Sequence variants of a minibinder against the sulfur carrier protein CysO

The target is the bacterial sulfur carrier protein CysO: MTSATLRLPTPLRAFCGGQDEVTLEGATVGELLRALEREHPDLRGRILDENGEVRRFVNVFVDGANARGNGGLDADVRDGSQLTIVPAVAGGSGRSR

The starting binder is an 80-residue miniprotein: PSEMNRKEFRKLKKFARSIMKEFKDDDSPAIRQFLKDVLKELDEDENDEDLSDEEAIKKIKAIRLDLIYFLEMLLIFINQ

All structures and binding outcomes described here are computed predictions rather than measurements.

Asp66Thr probably leaves the binder holding the target far less tightly than the starting design, which is the first parent. Asp66, in binder helix 3, forms salt bridges with target Arg55 and Arg56. With threonine, no reliable complex is predicted, plausibly because a neutral side chain cannot offset these adjacent positive charges.

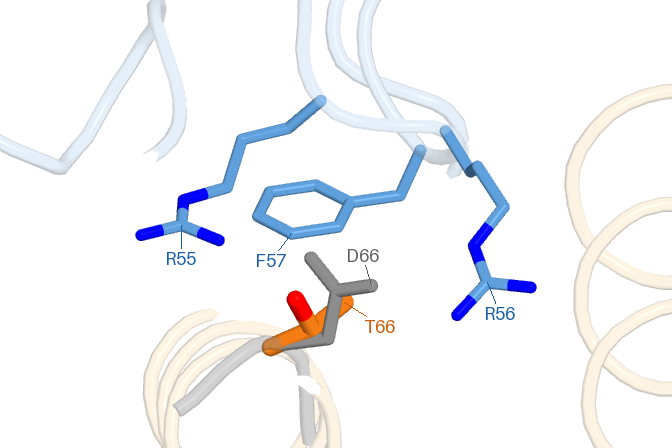
Asp66Thr is shown with target Arg55, Arg56 and Phe57, with the old side chain gray, the new one orange and target residues blue. In every panel, a dashed line is a polar contact in that particular model; the text counts only contacts that most of the models share.

With Val38Glu, Asp66Trp and Glu72Leu, the design likely ranks far below the parent. Val38 in helix 2 only grazes target Arg56, whereas Glu72 in helix 3 lies against target Phe15 and pairs with Arg46. The new binding mode is uncertain, but removing two arginine partners is a likely cost.

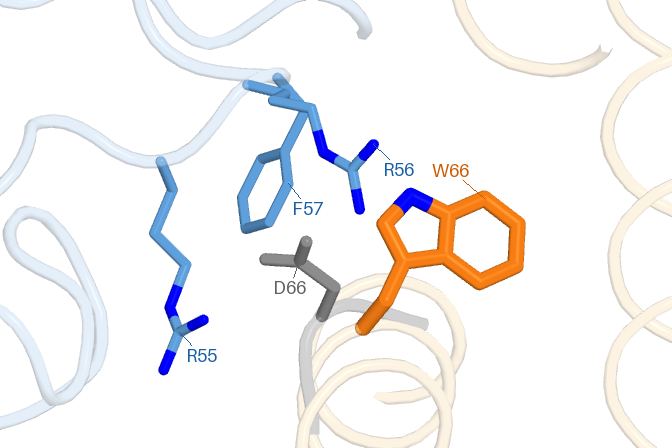
Asp66Trp is overlaid on the parent complex beside target Arg55, Arg56 and Phe57.

Asp37Val, Glu41Thr and Glu72Asp together appear to leave predicted affinity much lower. In the parent's helix 2, Asp37 brushes target Arg56 and Glu41 forms a salt bridge with it. The design, which cannot be placed reliably, removes both acids and shortens a third, perhaps limiting its reach to target Arg46.

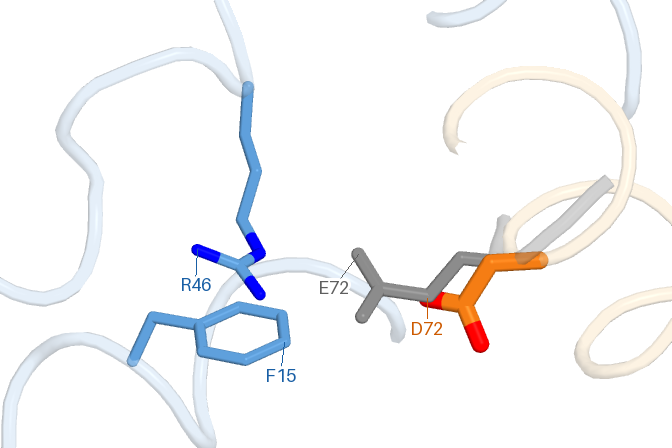
Glu72Asp is overlaid on the parent complex beside target Phe15 and Arg46.

When Asp37Asn, Val38Ala and Met73Phe are introduced, modelled binding declines sharply. Met73 in helix 3 nestles among target Leu12, Arg46, Phe57 and Pro87. A rigid ring may not fit there, although no dependable structure emerges and the two changes near target Arg56 could contribute.

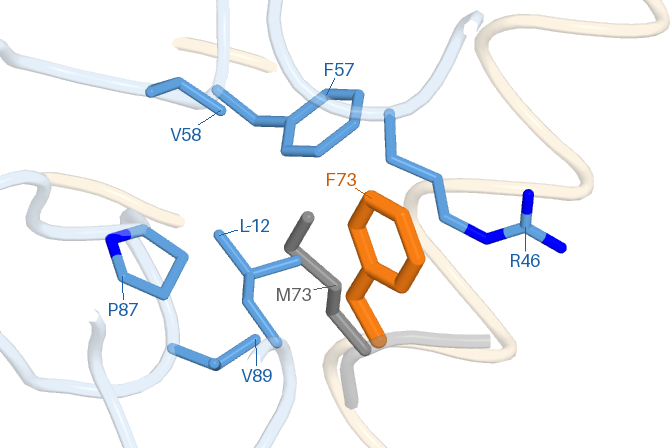
Met73Phe is overlaid on the parent complex among target Leu12, Arg46, Phe57 and Pro87.

Ile31Ala with Ile76Met is expected to strengthen binding, and this design becomes the parent. Ile31 in helix 2 rests against target Ala88 and Val89, which alanine only skims. In helix 3, Met76 keeps isoleucine's contact with target Pro11 and also reaches Phe15, while binder Tyr69 loses target Phe57. Either relief of crowding or added nonpolar contact could explain the gain.

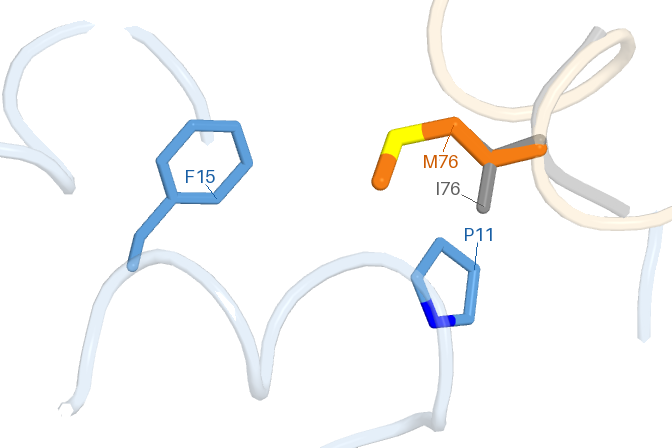
Ile76Met is shown with target Pro11 and Phe15.

Judged against this parent, Lys58Tyr with Phe70Trp confers greatly diminished predicted binding. Both sites lie in helix 3, where Lys58 has no persistent target contact and Phe70 sits against target Phe57 and Val89. The bulkier indole is the likelier cause, though the resulting complex is too uncertain to confirm this.

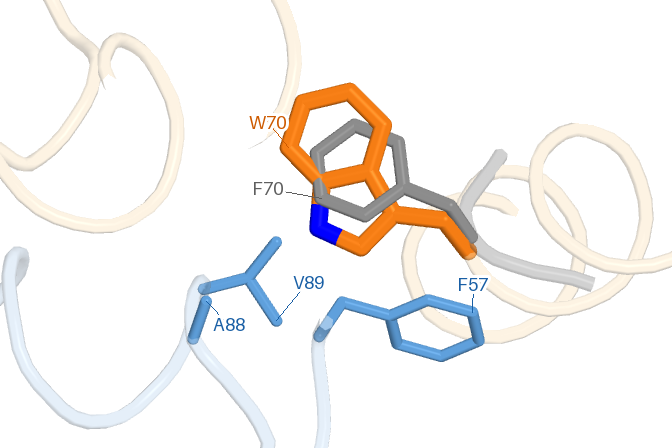
Phe70Trp is overlaid on the parent complex beside target Phe57, Ala88 and Val89.

Asp37Trp and Phe70Ile probably leave the binder far more loosely bound, with no well-defined arrangement predicted. The first removes an acid near target Arg56, and the second replaces the flat ring facing target Phe57 and Val89 with a branched side chain. Their effects cannot be separated.

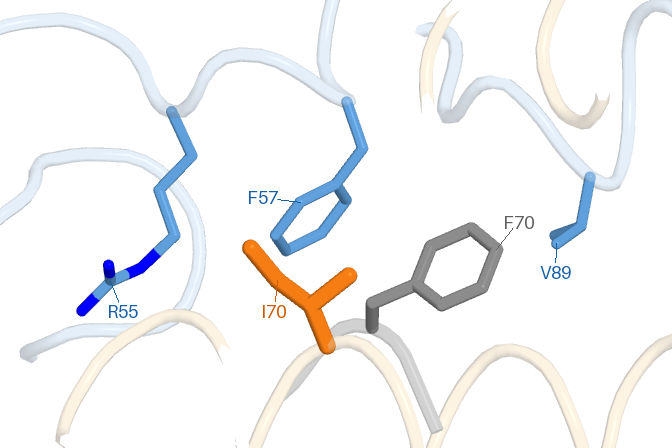
Phe70Ile is overlaid on the parent complex beside target Arg55, Phe57 and Val89.

With Phe70Met alone, the design likely ranks far below the parent, and its placement is unresolved. Methionine is also nonpolar, so the target surface at Phe57 and Val89 seems to need the particular shape of phenylalanine, consistent with the tryptophan and isoleucine designs.

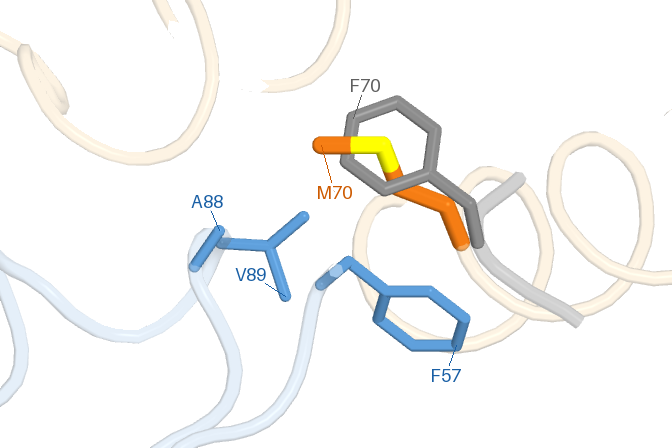
Phe70Met is shown with target Phe57, Ala88 and Val89.

Asp27Leu appears to leave predicted affinity higher and is carried forward. Asp27, in a binder loop, has no lasting target contact, whereas leucine lightly touches target Val89 and Gly91. Binder Asp26 gains a backbone-to-backbone hydrogen bond with target Gly91, and binder Ala31 settles against target Val89, although binder Ala30 loses target Ala88. A nonpolar residue may help the loop approach this uncharged stretch.

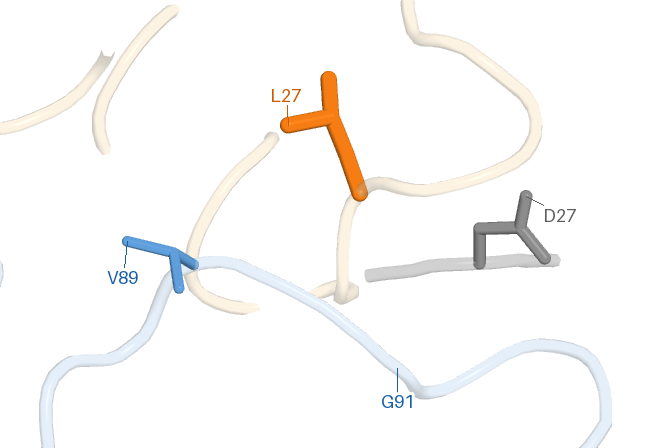
Asp27Leu is shown with target Val89 and Gly91, with the earlier binder overlaid on the new complex.

When Phe77Tyr is introduced, computed binding holds about steady, and the parent is retained. In helix 3, tyrosine preserves phenylalanine's contacts with target Val89 and Ala90 and adds Pro11. The hydrogen bond from binder Asp26 to target Gly91 disappears, however, possibly cancelling any benefit.

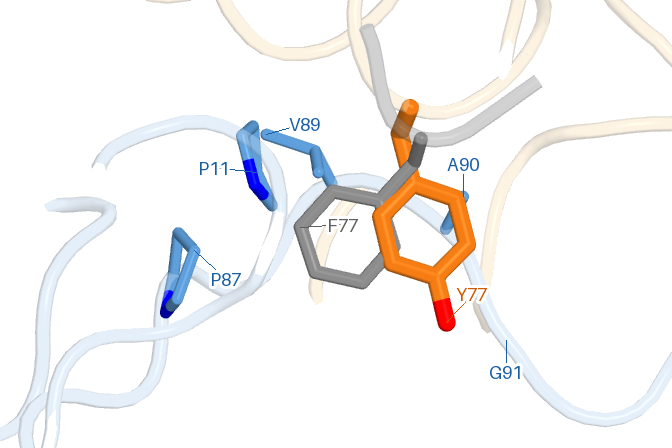
Phe77Tyr is shown with target Pro11, Val89, Ala90 and Gly91.

Leu65Glu, Met73Glu and Phe77Glu are expected to weaken binding severely, and they yield no credible complex. Leu65 in helix 3 lies against target Glu50, so an acid there may be repelled. Glu73 would bury a charge near target Leu12 and Phe57, and Glu77 replaces the ring beside target Val89 and Ala90. The three need not be equally costly.

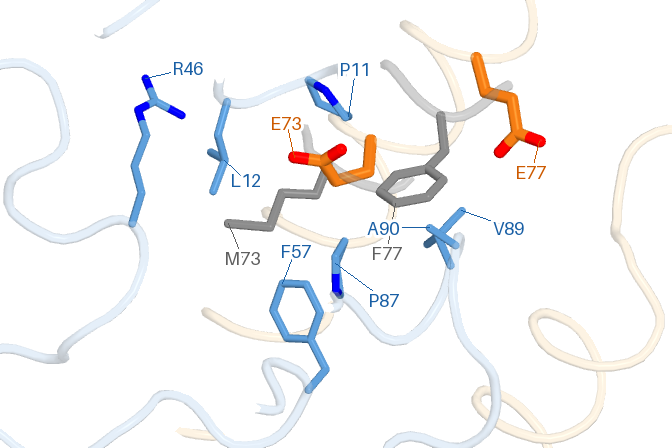
Met73Glu and Phe77Glu are shown with target Pro11, Leu12, Arg46, Phe57 and Val89.

Relative to the parent, Phe34Met with Gln80Ser confers much poorer predicted binding. Met34 in helix 2 keeps the ring's contacts with target Arg56 and Phe57 and adds Ala88, while the binder's terminal residue loses a faint contact with target Thr10. Binder Leu35 and Asp66 gain target Phe57, and binder Val38 gains target Arg56. However, binder Asp26, Leu65 and Met73 lose target Gly91, Glu50 and Leu12, respectively, suggesting a shift to a less favorable fit.

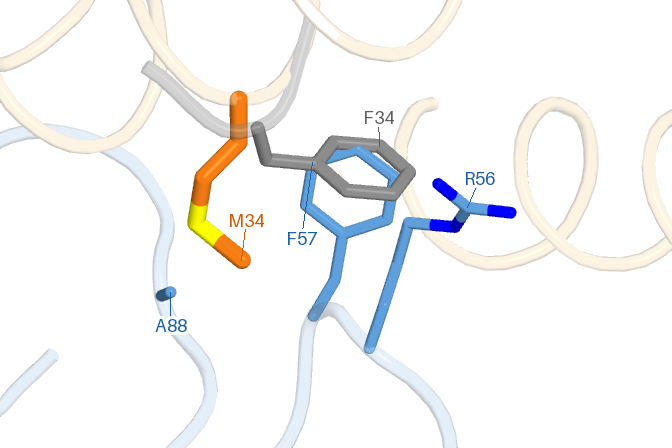
Phe34Met is shown with target Arg56, Phe57 and Ala88.

Asp66Trp and Met76Val are predicted to leave the binder far less tightly bound, without a clear orientation. Valine may fall short of target Pro11 and Phe15, but losing the salt bridges to target Arg55 and Arg56 could suffice, as Asp66Thr suggests.

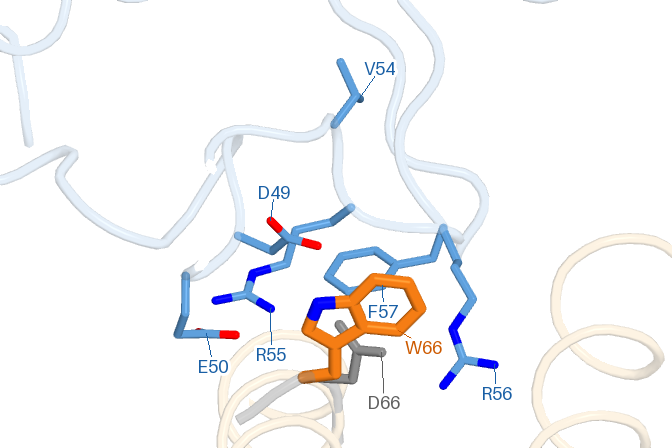
Asp66Trp is overlaid on the parent complex near target Glu50, Arg55, Arg56 and Phe57.

With Tyr69His, the design likely ranks below the parent. Tyr69 in helix 3 covers target Gly45, Arg46 and Arg55, and histidine keeps only Gly45 and Arg55. Binder Met73 also loses target Arg46 while gaining Val89. The smaller ring seems unable to span both arginines.

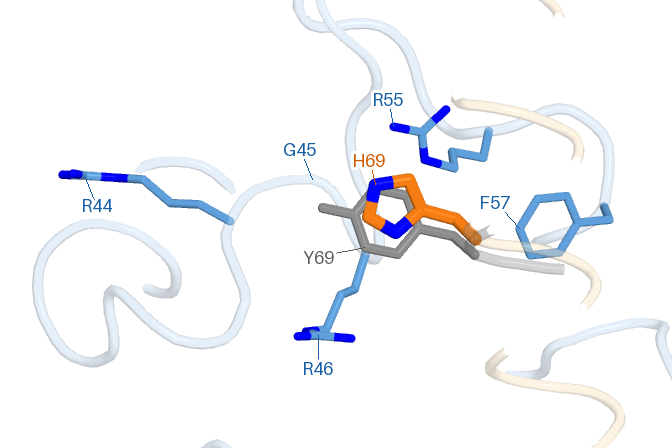
Tyr69His is shown with target Gly45, Arg46 and Arg55.

Asp26Asn, Ala62Gly and Ile63Asn appear to leave computed affinity much lower. Asp26 in helix 1 bonds to target Gly91 through its backbone, which asparagine could also do, and binder Ala62 and Ile63 only graze target Glu50 and Arg56, respectively. These contacts do not explain the result, and no trustworthy complex is obtained. Glycine and asparagine may destabilize helix 3.

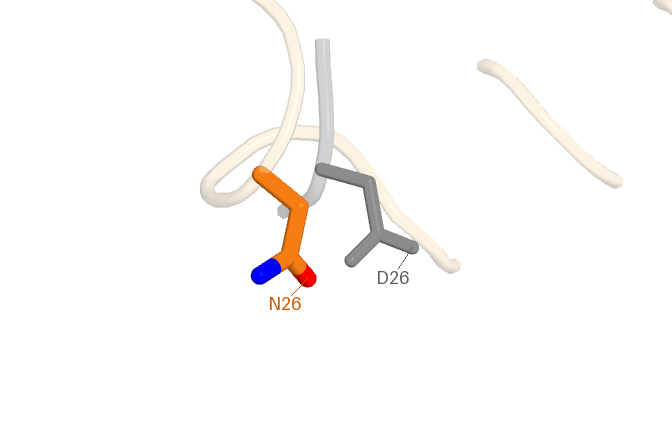
Asp26Asn is shown with no target residue near enough to be drawn.

When Phe70Leu and Leu74Arg are introduced, predicted binding falls steeply and the docking becomes uncertain. Both parent residues contact target Val89 from helix 3. The design gives up the ring against target Phe57 and brings a charge to a nonpolar surface, and either could be responsible.

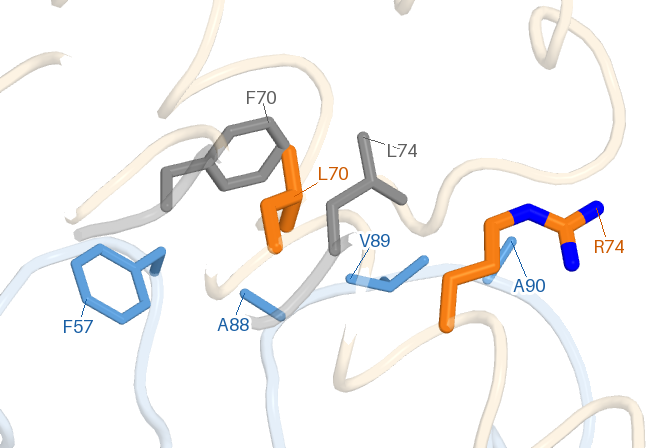
Phe70Leu and Leu74Arg are shown with target Phe57, Ala88, Val89 and Ala90.

Tyr69Asp with Leu74Phe is expected to weaken binding greatly, and no convincing complex results. Despite its complementary charge, aspartate may be too small to cover target Arg46 and Arg55 as tyrosine does, while phenylalanine may crowd target Val89.

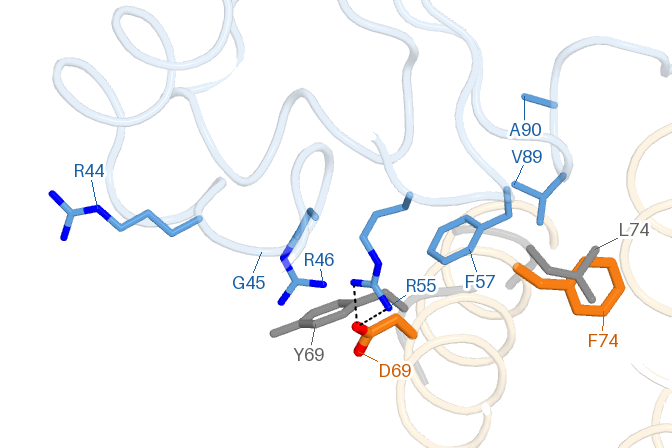
Tyr69Asp and Leu74Phe are shown with target Gly45, Arg46, Arg55, Val89 and Ala90.

Judged against the parent, Met73Leu, Met76Ile and Phe77Glu confer improved predicted binding and are kept. Leu73 retains target Leu12 and Pro87 and exchanges Arg46 and Phe57 for Pro11 and Phe15. The restored Ile76 touches target Pro11 and Phe15 as methionine does, and Glu77 keeps target Val89 and Ala90 while adding Pro11. Binder Glu72 and Leu74 gain contacts with target Phe15 and Ala90, respectively. Leucine may suit this nonpolar patch, and glutamate may pack through its methylene groups with its charge exposed, but no single change can be credited.

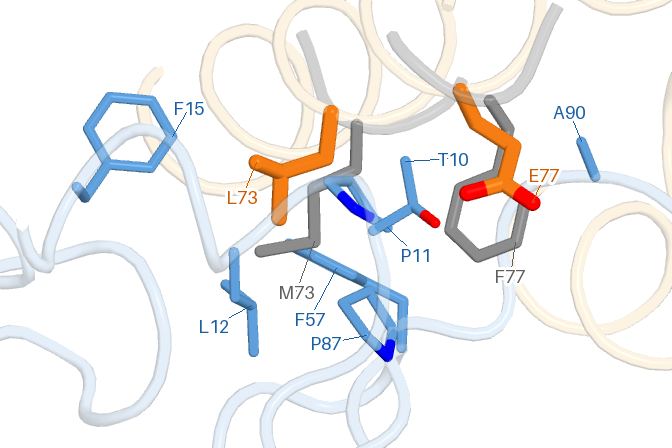
Met73Leu and Phe77Glu are shown with target Pro11, Leu12, Phe15, Pro87 and Ala90.

The best design overall carries Asp27Leu, Ile31Ala, Met73Leu and Phe77Glu and is predicted to bind far better than the start: PSEMNRKEFRKLKKFARSIMKEFKDDLSPAARQFLKDVLKELDEDENDEDLSDEEAIKKIKAIRLDLIYFLELLLIEINQ

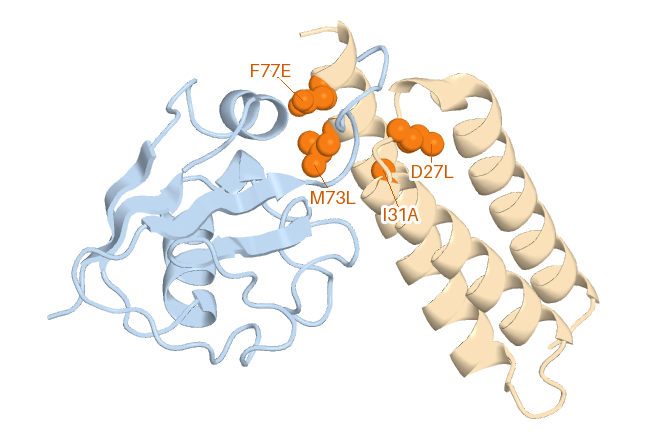
The final complex is shown with the target pale blue, the binder pale orange and side chains that differ from the start as orange spheres.

The predictions favor a binder that meets the arginines of CysO with acids: Asp66 for target Arg55 and Arg56 and, on less direct evidence, Glu41 for target Arg56 and Glu72 for target Arg46. They also favor aromatic rings, with Phe70 against target Phe57 and Val89, Tyr69 across target Arg46 and Arg55, and probably Phe34 beside target Arg56 and Phe57.

Around this core, the preferred binder has aliphatic side chains at 73 and 76 for the patch near target Pro11 and Phe15, and Leu74 and a small Ala31 against target Val89. Leucine is favored at binder position 27, next to the backbone hydrogen bond with target Gly91, while position 77 accepts an aromatic ring or, in the final context, glutamate. The predictions disfavor neutralizing binder Asp66, replacing Phe70 or shrinking Tyr69. Judging only from combined changes, they also disfavor charges at binder positions 65, 73 and 74, rings at 73 and 74, and helix-weakening residues at 62 and 63.